# Fitting a nanobody to the helices of an ArsR-type domain

The site posed a problem of mixed chemistry: a binder had to cover leucine-rich helical surfaces while accommodating the charged side chains and exposed backbone groups around them. The target was an HTH arsR-type domain-containing protein from Thermoprotei.

Target sequence: MPSKILSISDALGNPLRRKIFLKILEQPGISLRGLARELEIGMGNLASHILILERVGLIEEIRDGTRVKLYANHNVLVNNKSG

Starting nanobody (VHH): QVQLVESGGGLVQAGGSLRLSCAVSGRSVRDMTVGWFRQAPGKEREFVATILNIYNPTLYADSVKGRFTISRDTAKNMVFLQMNSLKIEDTALYYCAVAGGKYYPSIRSEEAYDYWGQGTQVTVSS

Structure prediction before any mutation:
């Protein structure tokens, strides 16, 4: 394998991560707990995928009190090119 | 500049099918997230479907899920909306639109889209 650098394409190659990203695109500000509930997966499983999506810049977490809210970066939707 | 031209609208009986086309010029459709919206007379424009530029995931309004299919043809530089099992309530002016890079609007909201076509009329009769 020539590289271990995680790209946006690699992050969205996983079907579950695509589903997660799509849900956040649909519902900006969805809570981490709410998203786990809607997808019927454990919070730990979701958190590991969220970390990957954050690392590549596709989503951001914003803490609002005891809740974590999720937002998607729409720049990927208009610019496919990697830098 | 991106320009969009819809076609394929017309009069169709309930239960029938139509395929709408969105011809794109100015940029390759491969790199675009493209949506379809519709507006019935006297109503707000509403989300129908979108296809994202990465891996072509698709989203549909609940009212059309299972009946409509959005697809991309990069060779023709077009996006299509295949509409099956049409109902009278599907009567509307249908627009295609290209998503912008805005951070906050839901992808289901027209606010997420920067470029719009002029629309093609679909009329479903009983």
């Amino acid at each position: 394998m020539p590289s271990k650098i995680l790209s946006i394409s690699d992050a969205l190659g996983n079907p579950l991560r695509r589903k997660i990203f799509l849900k956040i695109l649909e519902q900006p500000g969805i809570s981490l707990r709410g998203l786990a509930r809607e997808l019927e997966i454990g919070m730990g499983n979701l958190a590991s995928h969220i970390l990957i999506l954050e690392r590549v810049g596709l989503i951001e977490e914003i803490r609002d009190g005891t809740r974590v809210k999720l937002y998607a970066n729409h720049n990927v939707l208009v610019n496919n090119k990697s830098g | 500049q991106v320009q969009l031209v819809e076609s394929g609208g017309g009069l169709v009986q309930a239960g029938g099918s139509l395929r709408l086309s969105c011809a794109v010029s100015g940029r390759s459709v491969r790199d675009m997230t493209v949506g379809w919206f519709r507006q019935a007379p006297g109503k707000e424009r509403e989300f129908v479907a979108t296809i994202l530029n990465i891996y072509n995931p698709t989203l549909y309004a609940d009212s059309v899920k299972g009946r409509f299919t959005i697809s991309r043809d990069t060779a023709k530089n077009m996006v299509f909306l295949q509409m099956n099992s049409l109902k009278i309530e599907d009567t509307a002016l249908y627009y295609c639109a290209v998503a912008g890079g805005k951070y906050y609007p839901s992808i289901r909201s027209e606010e997420a889209y920067d470029y719009w076509g002029q629309g093609t009329q679909v009329t479903v009769s009983s």

All structures and effects on binding were computed with a model, not measured. Residues were numbered sequentially along each chain, without an antibody scheme. Each mutant was compared with the parent, the best design up to that point.

## The polar contacts of CDR3 and CDR2

Y103P, in CDR3, was predicted to weaken binding. The binder's Tyr103 had hydrogen-bonded to the target's Glu60 and rested against Glu60 and Asn73. Proline cannot supply that bond, which may have mattered in this parent, but the mutant could not be placed reliably on the target.

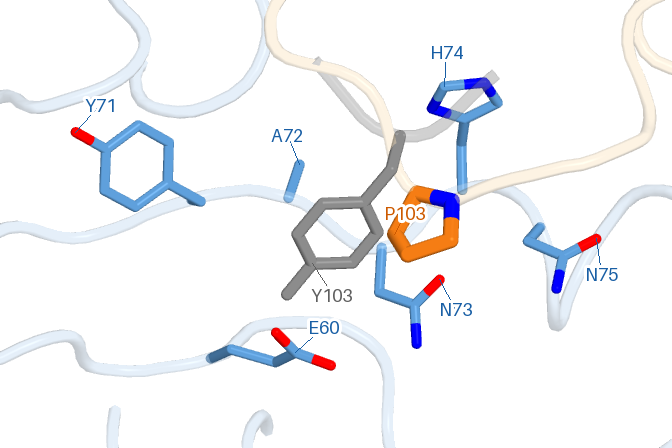
Y103P, with the old side chain in gray, the new one in orange, and target residues including Glu60, Asn73 and His74 in blue. Here and below, any dashes link polar atoms that lie close in one sampled model; the discussion ignores those that don't recur across predictions.

The combination of Y55H, G100H and S106N scored below the parent. In CDR2, Tyr55 had hydrogen-bonded to the target's Ser9 and covered its Leu12, Gly13 and Arg18. In CDR3, Ser106 had bonded to the backbone of target Glu26, while Gly100 had made little contact. No dependable pose emerged, and the loss could not be assigned to one replacement.

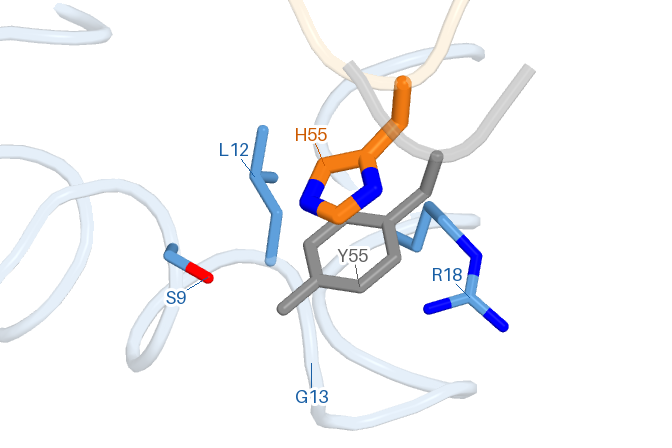
Y55H beside the target's Ser9, Leu12, Gly13 and Arg18.

With Y103R, predicted affinity rose, and this mutant became the parent. Arginine exchanged the hydrogen bond to target Glu60 for a salt bridge and lay against the target's Ile62 and Tyr71. The charge pairing plausibly explained the gain, which came even though the binder's Tyr55 lost a hydrogen bond to target Ser9.

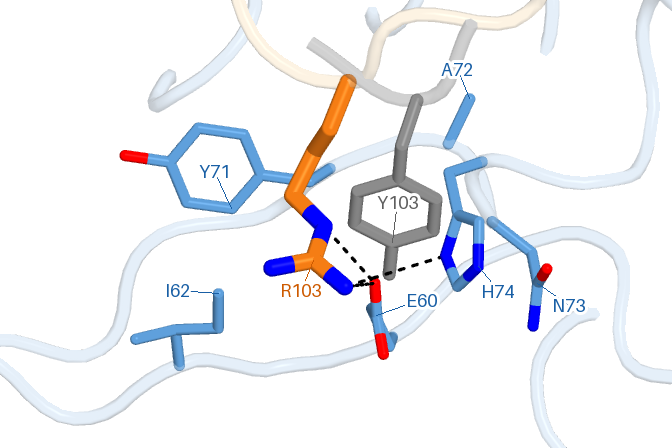
Y103R with the target's Glu60, Ile62 and Tyr71.

Next door in CDR3, Y104Q was predicted to be very harmful. The binder's Tyr104 had leaned on the target's Tyr71, and the glutamine mutant had no trustworthy pose. The aromatic contact may have steadied the loop in the arrangement that Arg103 used.

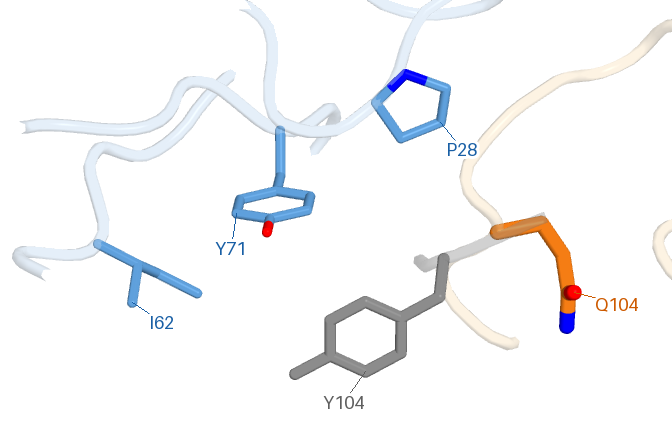
Y104Q, overlaid on the parent's pose, near the target's Pro28, Ile62 and Tyr71.

## The surface around target Leu22, Leu25 and Leu77

A mutant carrying T33N, L52P and I54L was predicted to bind far worse. Thr33 in CDR1 had hydrogen-bonded to the backbone of target Leu77. In CDR2, Leu52 had contacted the target's Phe21, Leu22, Leu25 and Leu77, and Ile54 its Leu12 and Val76. Proline could have distorted CDR2, but with no reliable pose the causes could not be separated.

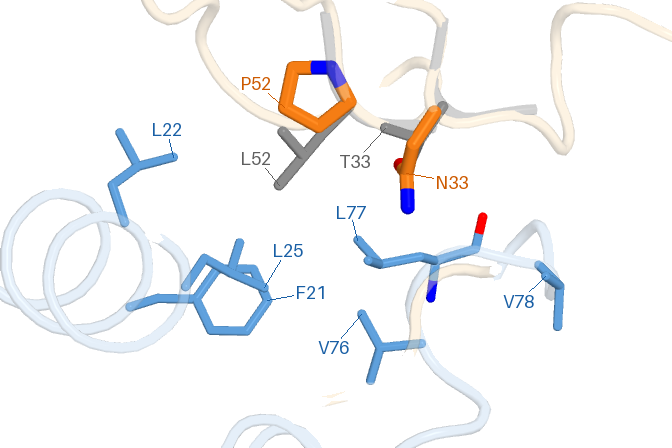
L52P and T33N on the parent's pose, with the target's Phe21, Leu22, Leu25 and Leu77.

N53Q, P105Y and I107Y together scored far below the parent. The binder's Asn53 had bonded to the backbone of target Val76, while Pro105 had only grazed the surface. Its Ile107 had made a backbone-to-backbone hydrogen bond with target Leu25 and nestled against the target's Leu25, Glu26 and Leu77. The larger side chains may have crowded these close contacts, though their placement was uncertain.

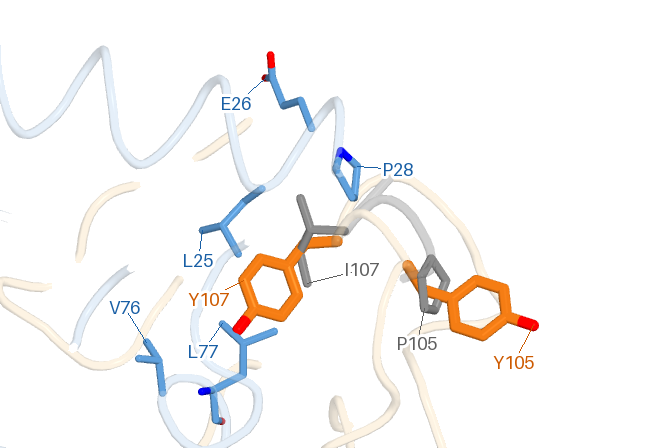
I107Y and P105Y on the parent's pose, with the target's Leu25, Glu26, Pro28 and Leu77.

With D31E, L52N and Y55R, predicted affinity fell sharply. Asp31 in CDR1 had been peripheral, but the binder's Leu52 had sat among nonpolar target residues, and its Tyr55 against target Ser9 and Leu12. An amide and a charge probably suited these largely nonpolar surroundings poorly, although no convincing complex was available to show it.

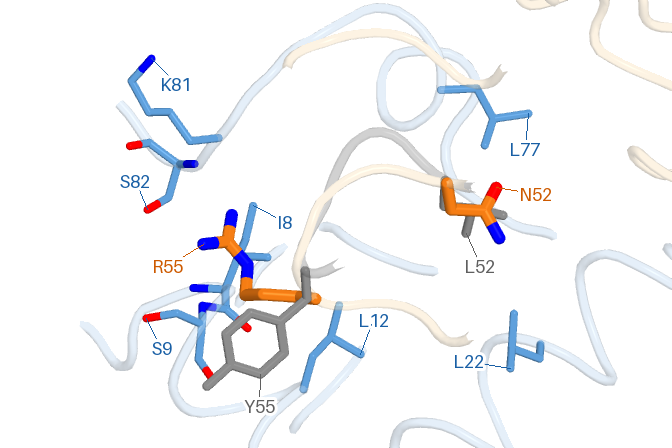
Y55R and L52N on the parent's pose, near the target's Ser9, Leu12, Leu22 and Leu77.

The set P57A, L59M and R103Y was predicted to weaken binding greatly. The binder's Pro57 and Leu59 had both touched target Leu22, with Leu59 also reaching target Glu26. Restoring Tyr103 removed the charge that had paired with target Glu60. That reversal undid the earlier gain, and the CDR2 replacements may have added to the cost, but the mutant's pose was unresolved.

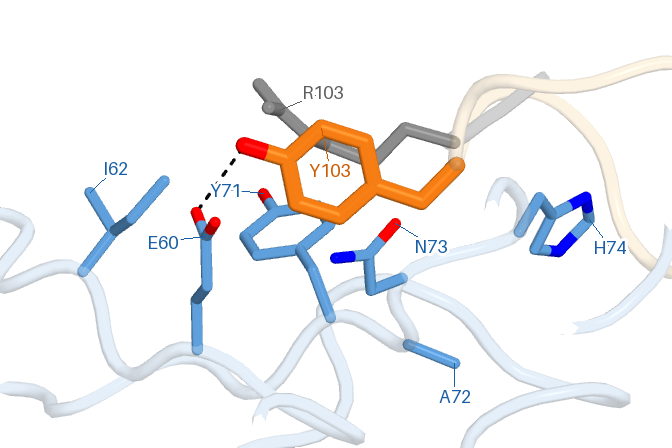
R103Y beside the target's Glu60, Ile62 and Tyr71.

Combining Y55L, L59R and S106T was predicted to be strongly harmful. It altered the binder's Tyr55 at target Ser9 and Leu12, its Leu59 at target Leu22 and Glu26, and its Ser106, which had bonded to that glutamate's backbone. Arginine might in principle have paired with the glutamate, but no credible pose supported this, and the individual effects remained unknown.

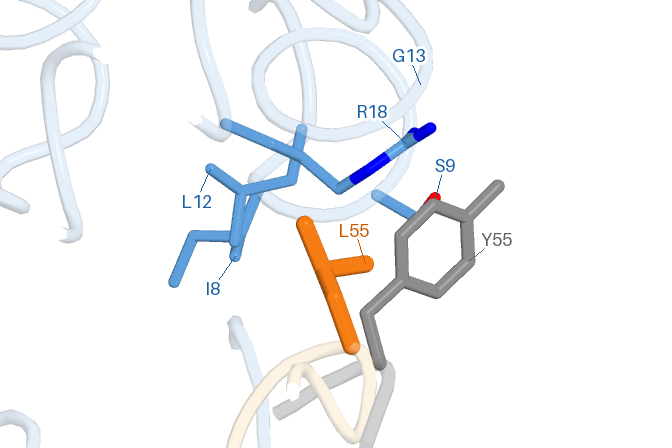
Y55L on the parent's pose, with the target's Ser9, Leu12 and Arg18.

## CDR2 and CDR3 from target Arg18 to His74

The mutant with D31T, N53H and R103L scored far below the parent. The binder's Asp31 had contributed little contact, whereas Asn53 had bonded to the backbone of target Val76 and Arg103 had paired with target Glu60. Losing those polar contacts without compensation was a possible cause, although the mutant could not be positioned with confidence.

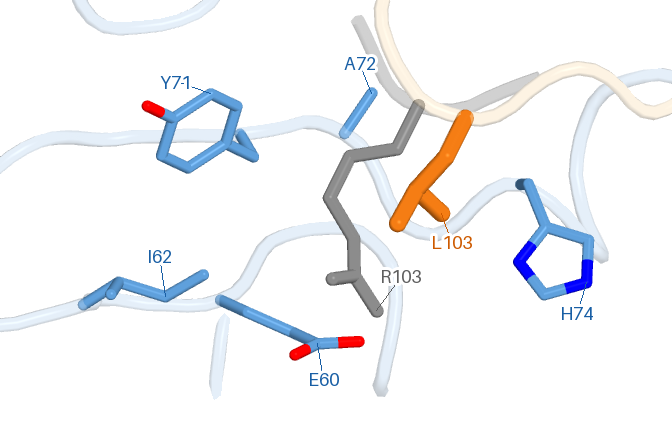
R103L near the target's Glu60, Ile62 and Tyr71.

P57L, R103P and Y104G together were predicted to strengthen binding greatly, and all were carried forward. Where the binder's Pro57 had reached only target Leu22, Leu57 spread across the target's Arg18, Phe21 and Leu22, and nearby Tyr55 regained contact with that arginine. CDR3 gave up its salt bridge to target Glu60 and its packing against target Ile62 and Tyr71. Its Pro103 merely brushed target His74, and its Gly104 target Pro28.

Y103P and Y104Q had each been unfavorable alone, so context probably mattered. Fuller nonpolar packing by CDR2 may have outweighed the lost contacts, or the proline-glycine pair may have allowed CDR3 a better turn. No mutant separated these explanations.

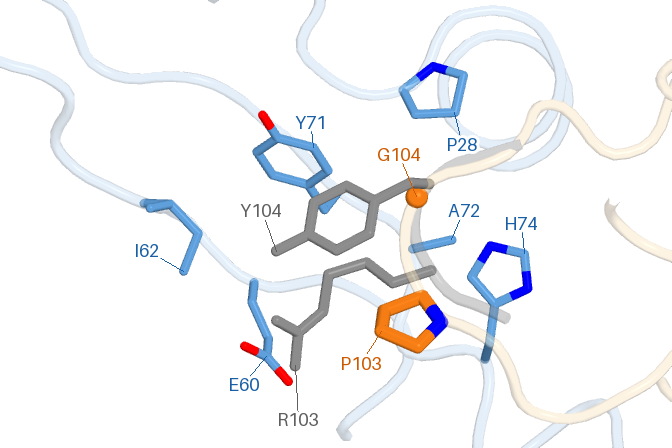
R103P and Y104G with the target's Pro28, Glu60, Tyr71 and His74.

On this parent, N53W was predicted to bind worse. The binder's Asn53 had bonded to the backbone of target Val76 and touched target Leu77. Tryptophan instead bonded to the target's backbone at His74 and contacted its Ile8, Leu58, Asn75 and Val76. The pose shifted: the binder's Thr33 traded its bond to target Leu77 for bonds to target His74 and Asn75, and its Ile107 left target Glu26. The bulky ring apparently made new contacts at the expense of a better overall fit.

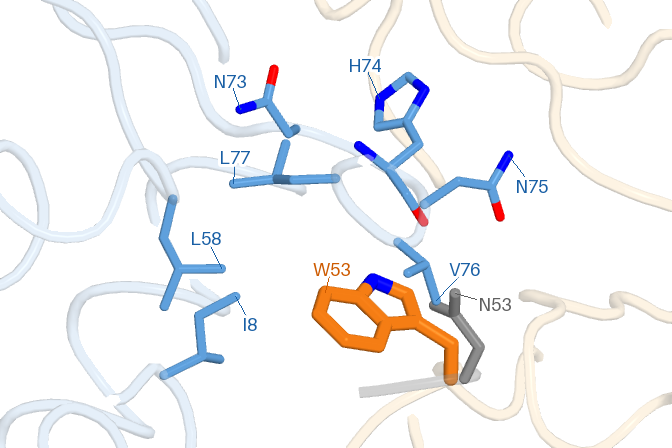
N53W among the target's Ile8, Leu58, His74, Asn75 and Val76.

The replacements A99Y, K102R and R108K were jointly predicted to be helpful, and the mutant became the parent. In CDR3, Ala99 had scarcely reached target Val78, whereas Tyr99 hydrogen-bonded to the target's His74 and lay against its His74, Leu77 and Val78. The binder's Arg102 stayed as marginal as the lysine before it, Lys108 preserved the salt bridge to target Glu26, and Leu52 lost contact with target Leu25. Tyrosine filling unused space was the likeliest source of the gain, though it was not tested alone.

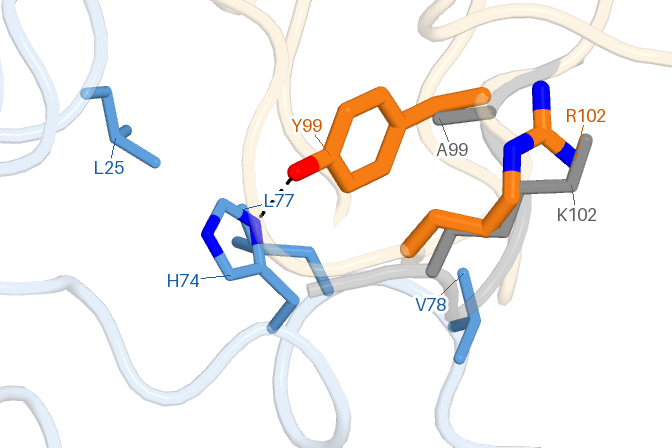
A99Y and K102R with the target's Leu25, His74, Leu77 and Val78.

Predicted affinity fell with Y55F, Y99D and R102N. The binder's Phe55 kept the tyrosine's contacts with target Ser9, Leu12 and Arg18, but not Gly13. Its Asp99 touched only target Leu77, losing the bond to target His74, and Asn102 remained marginal. The binder's Ile54 also withdrew from target Leu12 and Leu77, while Pro103 gained contact with target His74. Thinner packing in both loops could have accounted for the decline.

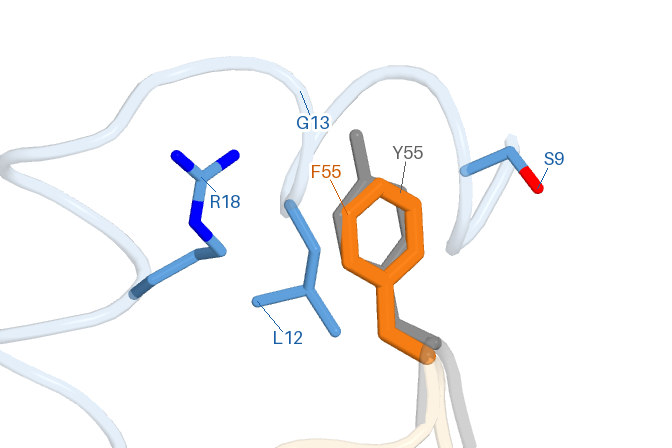
Y55F against the target's Ser9, Leu12, Gly13 and Arg18.

## The aliphatic contacts and the CDR1 edge

L59W, Y99V and I107V in combination were predicted to weaken binding severely. The binder's Leu59 had rested on target Leu22 and Glu26, Tyr99 on target His74, Leu77 and Val78, and Ile107 on target Leu25. The valines offered less reach and no hydroxyl, while tryptophan demanded more room. Any of these could have spoiled the fit, and no reliable pose distinguished them.

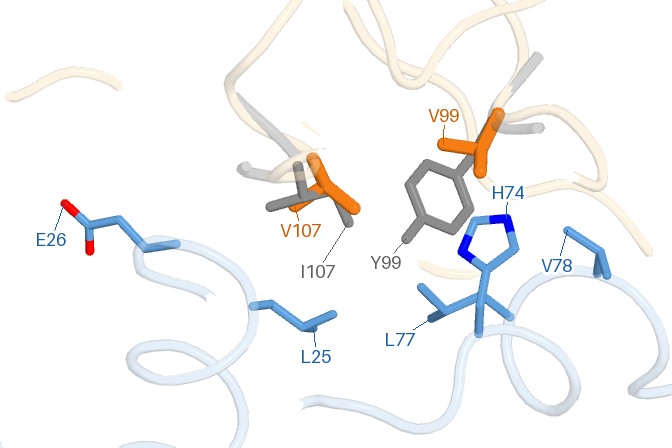
Y99V and I107V near the target's Leu25, Glu26, His74, Leu77 and Val78.

A mutant bearing L52I, L57T and G100F was predicted to bind much worse. The parent's Leu57 had spanned the target's Leu12, Arg18, Phe21 and Leu22, but threonine retained only Leu22. The binder's Ile52 hardly reached target Leu77, against which leucine had packed, and Phe100 made as little contact with target Val78 as glycine had. The binder's Thr33 also lost its hydrogen bond to the target's backbone, and Ile54 left target Phe21. New contacts with the target's Ile8, His74 and Asn79 apparently could not compensate for the loosened center.

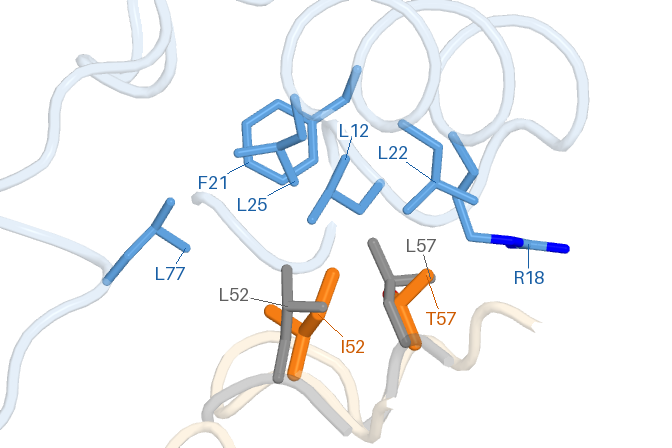
L57T and L52I with the target's Leu12, Arg18, Phe21, Leu22 and Leu77.

D31S, in CDR1, was predicted to be harmless, scoring about level with the parent, which was retained. The binder's Asp31 had skimmed the target's Leu77, Val78 and Asn79. Serine touched target Asn80, while the binder's Tyr99 lost its packing against target His74. The result suggested that this edge position did not need a negative charge.

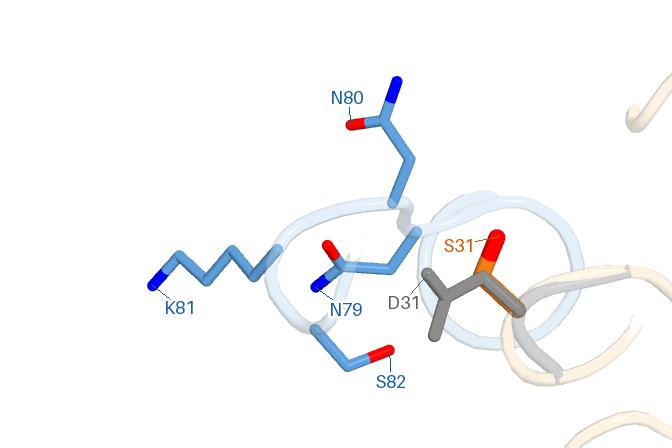
D31S beside the target's Asn79, Asn80, Lys81 and Ser82.

## The whole interface

The best design carried P57L, A99Y, K102R, Y103P, Y104G and R108K relative to the start. It was predicted to bind far better than the starting nanobody, and its interface was modelled with confidence.

Final sequence: QVQLVESGGGLVQAGGSLRLSCAVSGRSVRDMTVGWFRQAPGKEREFVATILNIYNLTLYADSVKGRFTISRDTAKNMVFLQMNSLKIEDTALYYCAVYGGRPGPSIKSEEAYDYWGQGTQVTVSS

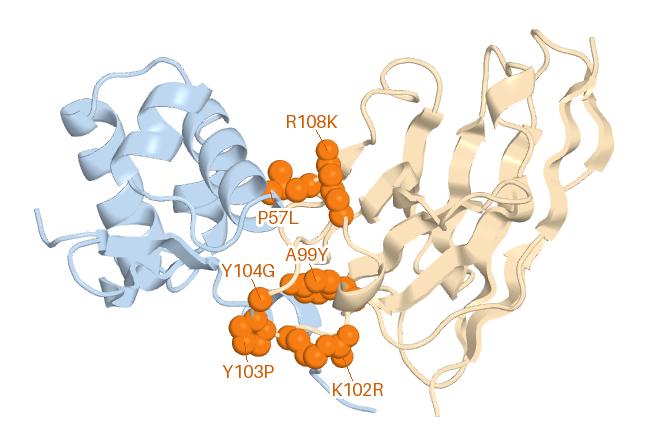
The final complex, with the target in pale blue, the binder in pale orange and the side chains that differ from the start as orange spheres.

The predictions favored a broad nonpolar CDR2 face. The binder's Leu52, Ile54, Tyr55, Leu57 and Leu59 together covered the target's Leu12, Arg18, Phe21, Leu22 and Leu77. In CDR3, a tyrosine at 99 extended this cover to target Val78 and hydrogen-bonded to target His74.

Around that face, the favored design used compact polar side chains, Thr33, Asn53 and Ser106, to bond to the target's backbone at Leu77, Val76 and Glu26, respectively. The binder's Ile107 held target Leu25 through both backbone and side chain, and a positive residue at 108, lysine or arginine, paired with target Glu26. Binder position 31 tolerated serine, and the salt bridge from 103 was dispensable when Leu57, Pro103 and Gly104 came together.

The predictions disfavored tryptophan at binder position 53 and, beside Arg103, glutamine at 104. They also went against polar residues or proline at 52, substitutes for Tyr55 or Ile107, and smaller side chains at 57 and 99, although these last cautions rested on mutants with several replacements at once.